Changing a minibinder against a Bacillales PDZ domain-containing protein

The starting design is an 80-residue minibinder that lies across a PDZ domain-containing protein from Bacillales, touching it mainly through a strand, a loop and two helices.

Target sequence: MNKIKDSVKREIVINATLMEVWDALTKPEHLNRWYTKHAEIDFSVGGRGYMNHGWGATTEGVFTEIDAMKRFVIQSMDGDFTTITSLVEVENGIKVSIEYQASFLSEISQAIKENMLFGTGQFLENLKSVYETGDDIRAKLWKVWIGITHTTSESTIGTRVLKVNKDSVAAAAGIEPEDIIKEIDREEIVGYESFERALNKKAVNQTVTLTIERKSEKLELSCLVDAYPVPY

Starting design: MTIDLNADTPAERARLARRIKRFRPDPEIDPDDDTTIVTLEATLVDGGEVTAVLRIPDALVQRGGPLWDVVLSRLRQLAE

Backbone model:
């Protein structure tokens, strides 16, 4: 019986060889190119992996399954969080899948789940960039923010603001909890990820126009785009 | 019993970590602060249960994926 009720998964296709992608996921010197600042890997079943991401995050886990060139499984030291990485050859490259399994995933809010999955997708996009073009784009993927917590709206199309950080550019723009962001610079926002991707196209100190719905009324707000508080 | 992990000393966190058999994180958005609250429901090796609370700045949470690995492993790191 599977004790983990929910899993979350993100995938990307990388135009590179299977060996290149496998090495990128399993070797410290390659992990440092796209994911980590420092890694220590004992790549064997029962071996431990250590990753320092360089922005205050470190992780440790144990490899519980390795199927060479196909998949590996890392379990957290407490056993309650499992990361499954798998590779499949496809027509235009290698499909890399990262799946999380943990009992708490069925109970966390939509906003936190969306944030977790988007962040995983961003690192997968960097993996793709490094191995297809040579460019580490982590600093560009977390370059800007406006200081909101938000989630895909279920009432009308857009992203719903749950929280506005104090003293943020969003607060200065007059964004409020329960606002639904419908557009940024006339680009339609359909949910959490579309907003984050649209915002990531902007530059620090750029001013954007947000179209929002507040209590069923349409408003336009002018918002400064700020530097992301925790740079790469 | 609720333990504030941000307020605990390293020694207090290490003593707690050695007693934990299993924990289950429950992250939630704090509407009144610029943090995300992670509540850790922990079962101790002696069978007792405690609640530990960790607050993480929202800007760190927004990095997503790898941060959640860190949140889940945090107590173990404090033991050593």
């Amino acid at each position: 019986m599977n004790k983990i009720k929910d899993s979350v998964k993100r995938e990307i296709v990388i135009n590179a060889t299977l060996m290149e992608v496998w090495d990128a996921l399993t070797k410290p010197e390659h992990l440092n190119r796209w994911y980590t600042k420092h890694a220590e890997i004992d790549f064997s079943v029962g071996g431990r992996g250590y990753m320092n991401h360089g922005w205050g995050a470190t992780t440790e886990g144990v490899f519980t399954e390795i199927d060479a060139m196909k998949r590996f499984v890392i379990q957290s030291m407490d056993g309650d969080f499992t990361t499954i990485t798998s590779l499949v050859e496809v027509e235009n490259g290698i499909k890399v899948s990262i799946e999380y399994q943990a009992s708490f995933l069925s109970e966390i809010s939509q906003a936190i789940k969306e944030n977790m999955l988007f962040g995983t997708g961003q690192f997968l996009e960097n993996l793709k960039s490094v191995y297809e073009t040579g460019d580490d784009i982590r600093a560009k993927l977390w370059k800007v923010w406006i200081g909101i917590t938000h989630t895909t709206s279920e009432s009308t199309i857009g992203t719903r603001v749950l929280k506005v950080n104090k003293d943020s550019v969003a607060a200065a723009a007059g964004i409020e909890p329960e606002d639904i962001i419908k557009e940024i610079d006339r680009e339609e926002i359909v949910g959490y990820e579309s907003f984050e991707r649209a915002l990531n196209k902007k530059a620090v100190n750029q001013t954007v126009t947000l179209t929002i719905e507040r209590k069923s009324e349409k408003l336009e707000l002018s918002c400064l785009v700020d530097a992301y508080p925790v740079p790469y | 019993m609720t333990i504030d992990l941000n307020a605990d000393t390293p020694a207090e966190r290490a003593r707690l970590a050695r007693r934990i058999k299993r924990f289950r994180p429950d992250p939630e958005i704090d509407p009144d602060d610029d943090t995300t609250i992670v509540t850790l429901e922990a079962t101790l090796v002696d069978g007792g249960e405690v609640t530990a609370v960790l607050r993480i700045p929202d800007a760190l949470v927004q990095r997503g994926g790898p941060l959640w690995d860190v949140v889940l492993s945090r107590l173990r790191q404090l033991a050593e």

The binder's strand runs past the target's Phe104, Ile108 and Ile112, and an aspartate-rich loop follows it beside the target's Lys163 and Lys166. The binder's second helix meets the target's Trp55, Trp142 and Trp145, while its third reaches the target's Phe81 and Met116.

All structures and binding effects here come from computer models, and none is measured. Each mutant is made from, and compared with, the working design, meaning the best one so far.

1. What does Asp34Gln do in the binder's loop? Prediction: It is expected to hurt binding. Asp34 rests against the target's Asn165 and Lys166 and hydrogen-bonds to the Lys166 backbone. Glutamine keeps that bond and the Asn165 contact but no longer lies along Lys166, so the longer side chain may fit this turn less well. The starting design stays in place.

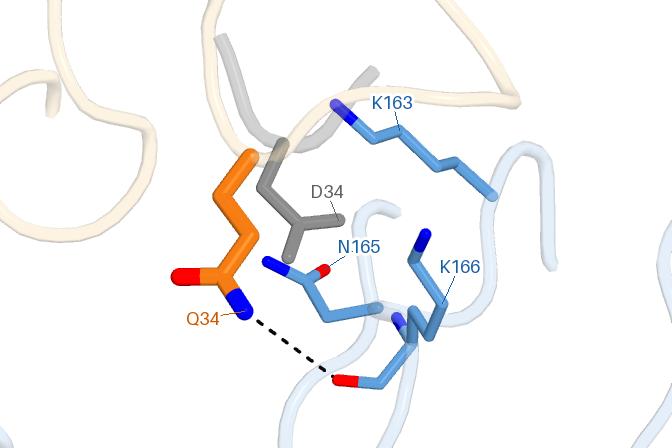
Asp34Gln beside the target's Lys163, Asn165 and Lys166, with the old side chain gray, the new one orange and target residues blue. Each close-up shows one of several predicted models, with close polar atoms joined by dashes; some don't hold up in repeat predictions, and the text doesn't count them.

2. How does Asp30Glu/Arg63Lys fare? Prediction: Binding is predicted to be far worse, and the mutant is dropped. In the working design, the backbone of Asp30 bonds to the target's Lys163. The binder's Arg63 lies among the target's Trp55, Trp142 and Tyr232 and bonds to its Val230 backbone, a setting that suits arginine's flat, charged tip. Although both charges are preserved, the mutant cannot be placed reliably, and neither change can be singled out.

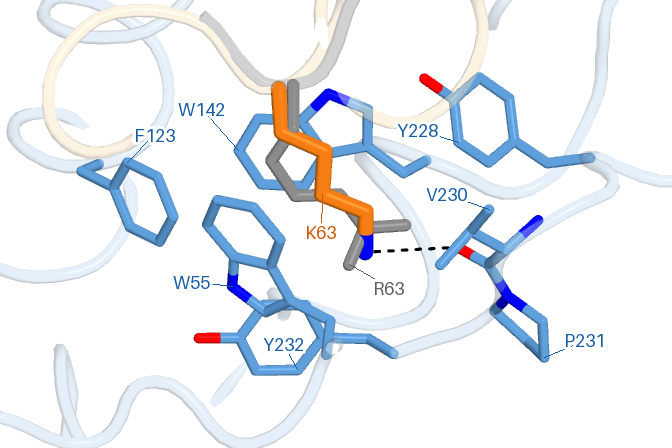
Arg63Lys with the target's Trp55, Trp142, Val230 and Tyr232.

3. What happens with Pro31Asp/Arg63Leu? Prediction: The pair is predicted to weaken binding and is set aside. Asp31 makes fuller contact with the target's Lys163 than proline does. Leu63 still touches the target's two tryptophans but loses Val230 and Tyr232, and its side chain cannot hydrogen-bond. The binder's Arg24 also loses its salt bridge to the target's Glu107. Removing Arg63 is a plausible cause, though it is not tested alone.

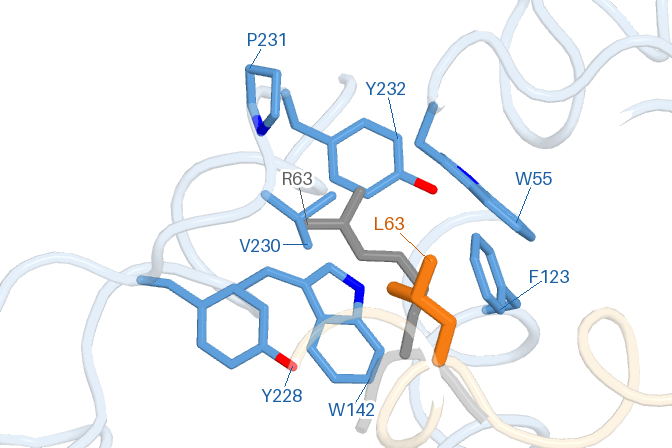
Arg63Leu among the target's Trp55, Trp142, Val230 and Tyr232.

4. And Pro27Ala/Pro31Gln? Prediction: This mutant is predicted to be strongly deleterious, so it is not kept. Pro27 nestles against the target's Ile108 and Ile112, whereas Pro31 only grazes its Lys163. No dependable binding pose emerges for the mutant. Replacing both prolines may loosen the backbone as well as shrink a hydrophobic contact, but their roles cannot be separated here.

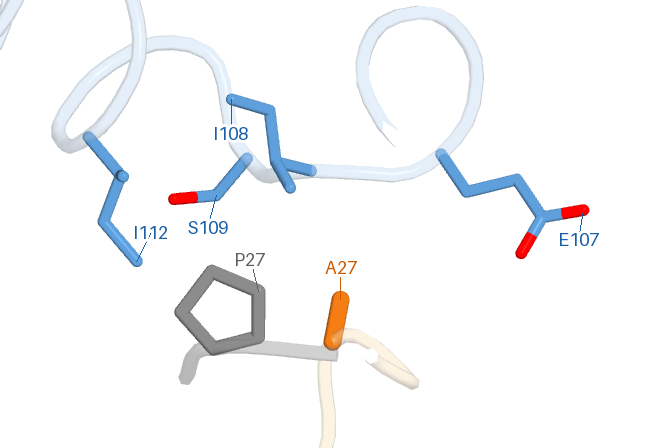
Pro27Ala, overlaid on the earlier pose, near the target's Glu107, Ile108 and Ile112.

5. What is the effect of Leu72Phe in the third helix? Prediction: The change is predicted to be beneficial. Leucine touches the target's Phe81 and Phe104, and phenylalanine keeps both while extending to Ile108 and Met116. The larger ring probably fills this hydrophobic patch more completely. The binder's Arg74 also gains a salt bridge to the target's Glu60, though it approaches the target's like-charged Arg48. This becomes the working design.

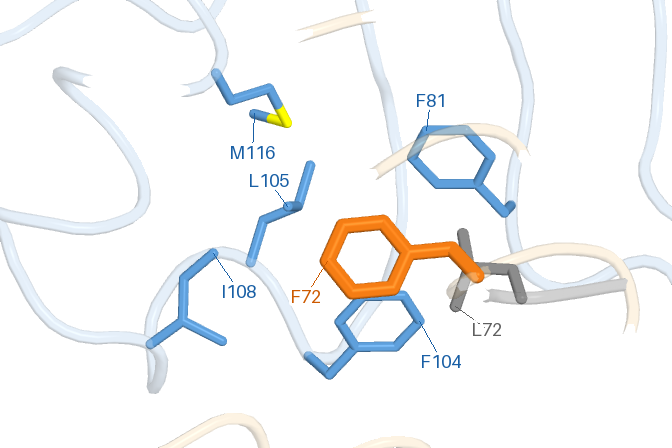
Leu72Phe with the target's Phe81, Phe104, Ile108 and Met116.

6. What comes of Trp68Pro/Phe72Leu? Prediction: The mutant is predicted to bind better and takes over as the working design. Trp68 had touched the target's Ile112 and Met116 and bonded to its Asn115. The binder now settles differently, with Pro68 against the target's Phe81 and Phe104 and Leu72 moved over to its Thr58, Glu60 and Met77. Because position 72 is leucine again, Trp68Pro alone accounts for the gain over the start. A compact residue may let the helix sit in a way that tryptophan prevents.

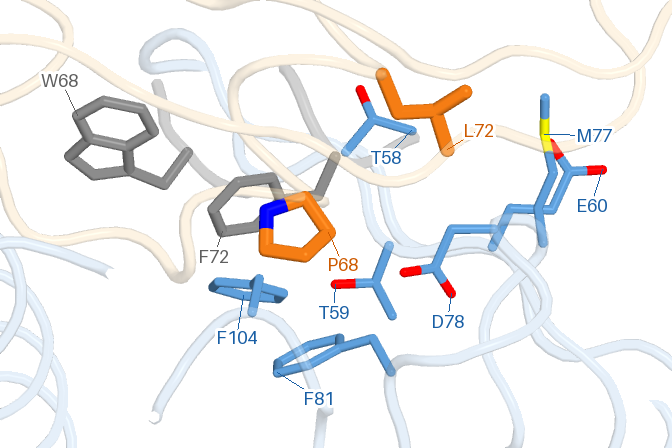
Trp68Pro and Phe72Leu, with the old binder overlaid on the new pose, beside the target's Thr58, Glu60, Met77, Phe81 and Phe104.

7. How does binding respond to Arg22Thr/Asp34Asn? Prediction: Together they are expected to help, and both are carried forward. Thr22 keeps arginine's contact with the target's Asp78 and adds Gly79, while the binder's Phe23 gains a backbone-to-backbone hydrogen bond with Asp78. Asn34 retains the contacts of aspartate, including the one along the target's Lys166 that glutamine lost. Threonine's preference for strands may contribute, but the credit cannot be divided.

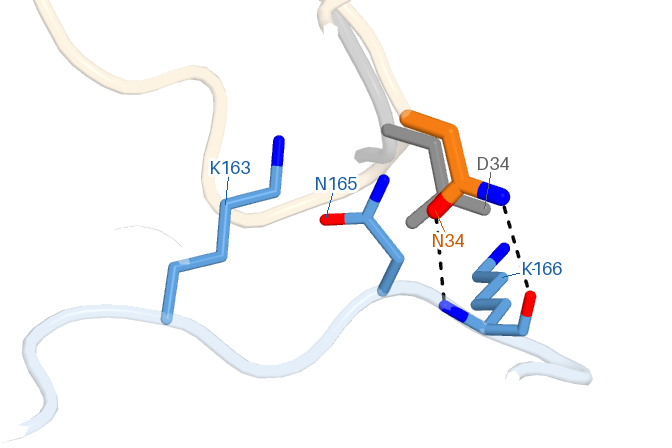
Asp34Asn next to the target's Lys163, Asn165 and Lys166.

8. What about Arg24Leu/Asp58Asn? Prediction: They are predicted to weaken binding sharply and are discarded. Arg24, despite being near the target's positive Lys3, lies against its Phe104 and pairs with its Glu107. Leucine finds no lasting partner. The binder's Asn58 still bonds to the target's Asn165 but cannot keep aspartate's salt bridge to Lys163. The pose shifts and the strand leaves the target's Asp78, plausibly because these charge pairs help hold it in position.

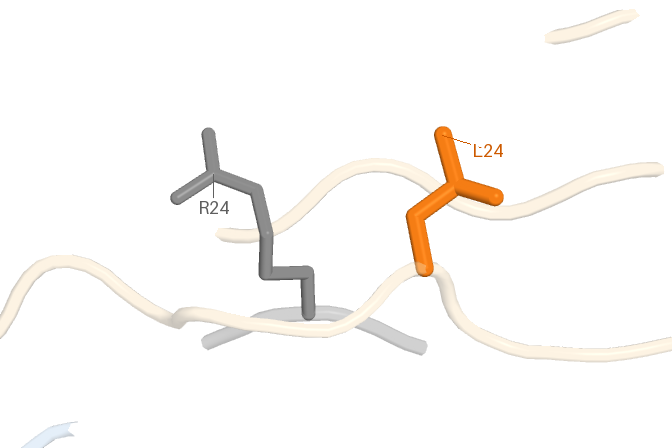
Arg24Leu, with the old binder overlaid on the new pose and no target residue near enough to draw.

9. What does Pro27Met do? Prediction: The mutant is predicted to bind worse, so proline stays. Methionine keeps contact with the target's Ile112 but loses Ile108, and the binder's Phe23 gives up its backbone bond to the target's Asp78. Together with the earlier alanine mutant, this suggests that the site favors proline's compact, rigid ring over hydrophobicity alone.

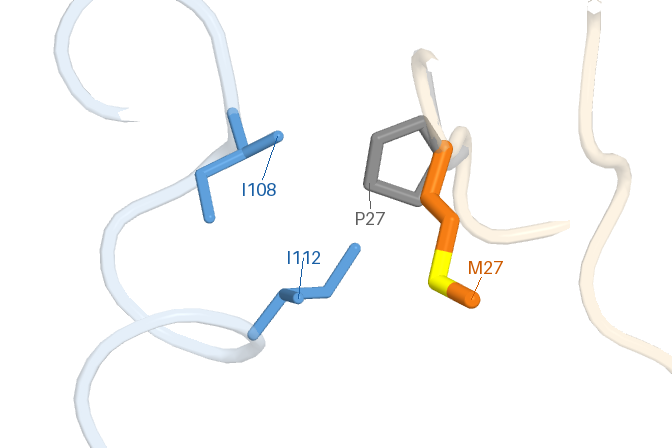
Pro27Met beside the target's Ile108 and Ile112.

10. How does Pro25Ile/Pro66Asp compare? Prediction: A strongly deleterious effect is predicted, and the working design stands. Ile25 touches the target's Phe104 just as proline does. Pro66 rests on the target's Phe81 and Tyr100, whereas Asp66 leaves Phe81, touches Thr59 and hydrogen-bonds to Tyr35 and Tyr100. The binder shifts and its strand loses the target's Asp78. A charge among aromatic rings may be costly, as may the loss of either proline's stiffness.

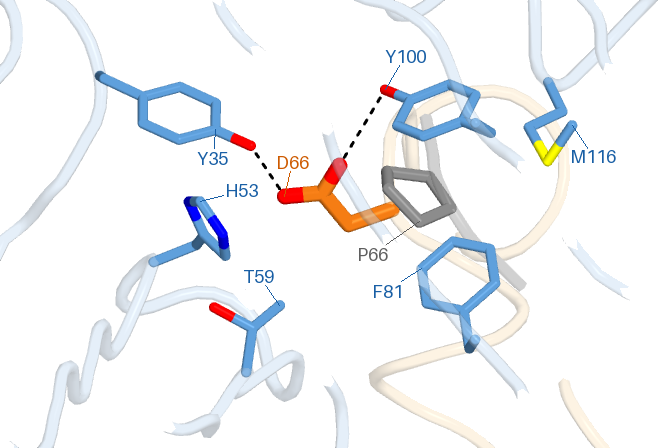
Pro66Asp with the target's Tyr35, Thr59, Phe81 and Tyr100.

11. What follows from Gln62Trp in the second helix? Prediction: It is expected to hurt binding badly and is not adopted. In the working design, Gln62 bonds to the target's Thr149 and the backbone of its Ile148, and its own backbone bonds to the target's Asn115. The mutant's placement is too uncertain to describe. A bulky ring probably cannot fit this spot or reproduce the bonding of glutamine's amide.

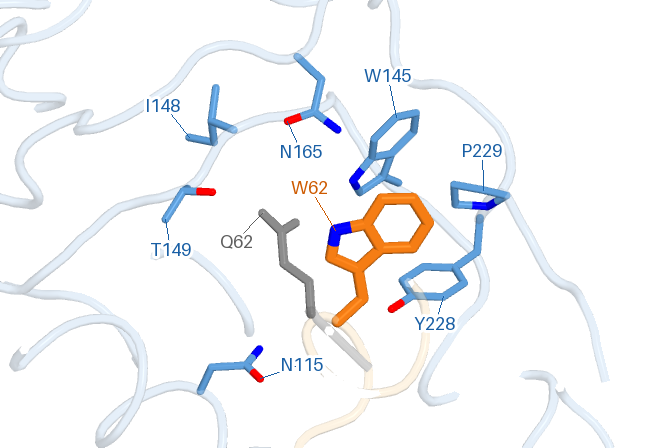
Gln62Trp near the target's Asn115, Trp145, Ile148 and Thr149.

12. And Ile29Asn/Gly65Ile? Prediction: This pair is predicted to be deleterious and is left behind. Ile29 sits against the target's Thr149, Leu162 and Lys163, while the polar asparagine only brushes Lys163. Ile65 gains the target's Tyr35, His53, Trp55 and Phe123 but loses glycine's backbone bond to Met116. The pose moves and the strand parts from the target's Asp78, so the new aromatic contacts apparently do not repay the losses.

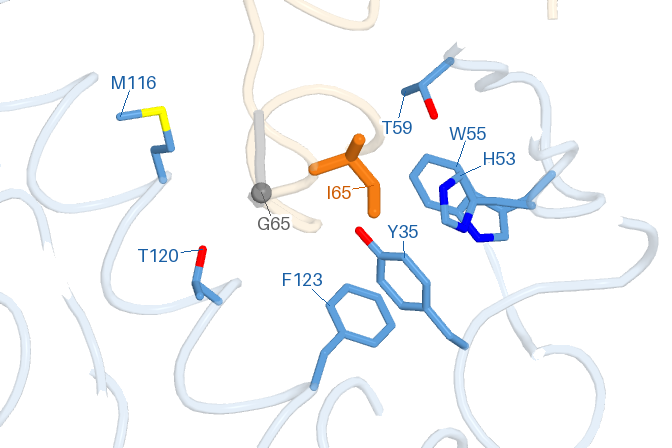
Gly65Ile among the target's Tyr35, His53, Trp55, Met116 and Phe123.

13. What is the effect of Leu72His? Prediction: It is predicted to be neutral, and leucine remains. Histidine keeps the target's Thr58 and Glu60, trades Met77 for Asp78, and hydrogen-bonds to both acidic residues. Position 72 now faces a more polar surface than the one phenylalanine filled earlier, and the new bonds may simply offset the lost hydrophobic contact.

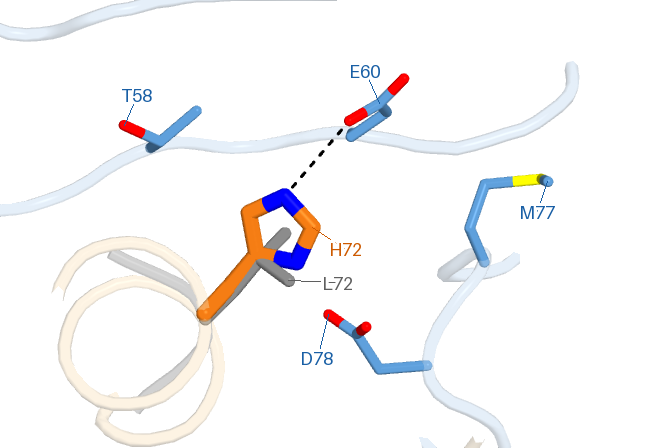
Leu72His with the target's Thr58, Glu60, Met77 and Asp78.

14. How does Asp30Thr fare? Prediction: Much weaker binding is predicted, so aspartate is retained. The backbone bond from position 30 to the target's Lys163 disappears, threonine makes no consistent contact, and the binder shifts, losing its hold on the target's Asp78. Since the lost bond belongs to the backbone, aspartate may act indirectly by shaping the loop. That would also fit the earlier mutant containing Asp30Glu.

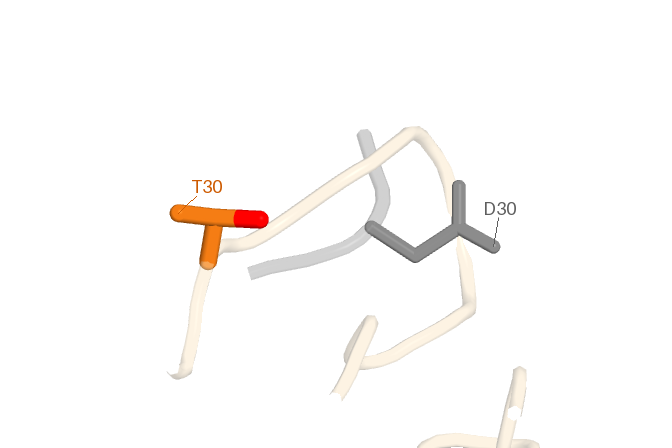
Asp30Thr, with the old binder overlaid on the new pose and no target residue within drawing range.

15. What happens with Val61Ile/Pro68Ser? Prediction: Binding is expected to stay about the same, and neither change is taken up. Val61 hardly reaches the target's Asn115, while Ile61 bonds to it through the backbone. Ser68 keeps the target's Phe81, loses Phe104 and bonds to Asp78, and the binder's Leu67 picks up Phe104. Small size may matter more at position 68 than proline itself, although the two changes could be offsetting each other.

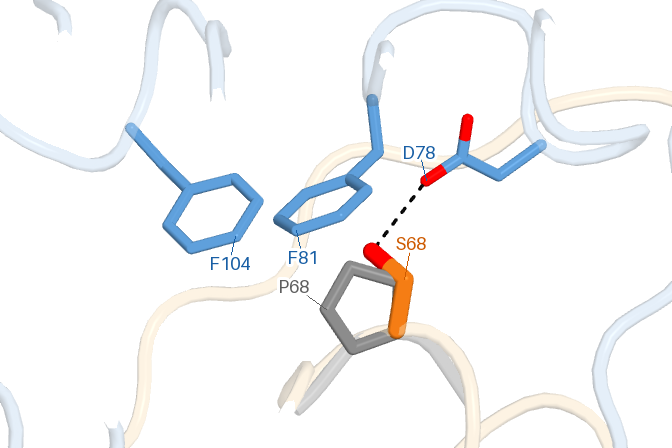
Pro68Ser beside the target's Asp78, Phe81 and Phe104.

16. What does Arg76Ala do? Prediction: The effect is predicted to be neutral, leaving the working design unchanged. Arg76 forms a salt bridge with the target's Glu60 and touches its Met77, and alanine does neither. The lost contacts do not explain why the prediction holds steady, but this salt bridge appears dispensable.

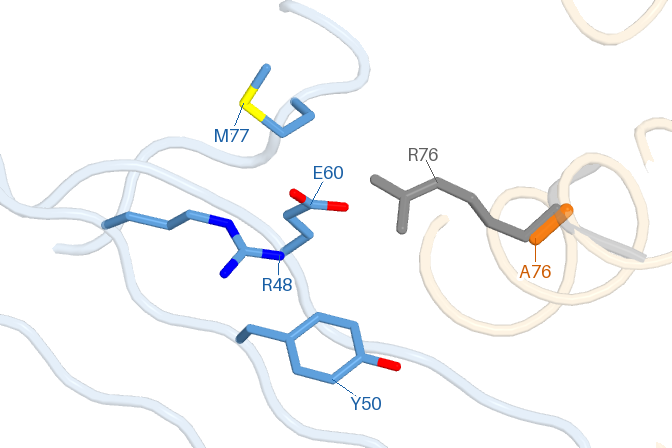
Arg76Ala near the target's Arg48, Tyr50, Glu60 and Met77.

The best design overall is mutant 7, which differs from the start by Arg22Thr/Asp34Asn/Trp68Pro. It is predicted to bind far better than the starting design, and its interface is modelled with confidence.

Final design: MTIDLNADTPAERARLARRIKTFRPDPEIDPDDNTTIVTLEATLVDGGEVTAVLRIPDALVQRGGPLPDVVLSRLRQLAE

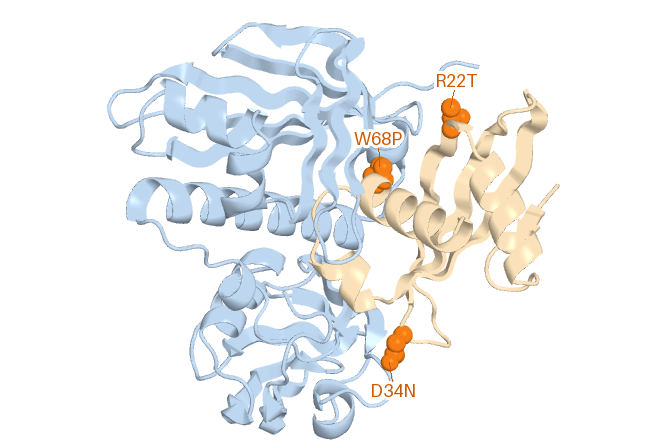
The whole final complex, with the target pale blue, the binder pale orange and the side chains that differ from the start as orange spheres.

What the predictions favor against this target is a binder with compact, well-placed side chains. Single changes argue most clearly for the binder's Pro27 against the target's Ile108 and Ile112, Asp30 in the loop beside its Lys163, and Gln62 bonding to its Ile148 and Thr149. Position 68 does better with a small residue at the target's Phe81 than with tryptophan. Thr22 and Asn34 are favored as a pair.

Evidence from paired changes is less certain. It supports keeping the binder's Arg24 and Asp58 for their salt bridges, Ile29 as a hydrophobic contact, Arg63 among the target's aromatic rings, and Pro25, Gly65 and Pro66. In the final pose, position 72 accepts leucine or histidine, and position 76 can do without arginine.

The predictions discourage bulk at position 62, glutamine at 34, and replacing Pro27 or Asp30. They also warn against changes that pull the binder's strand off the target's Asp78, a loss that recurs among the mutants predicted to bind worse.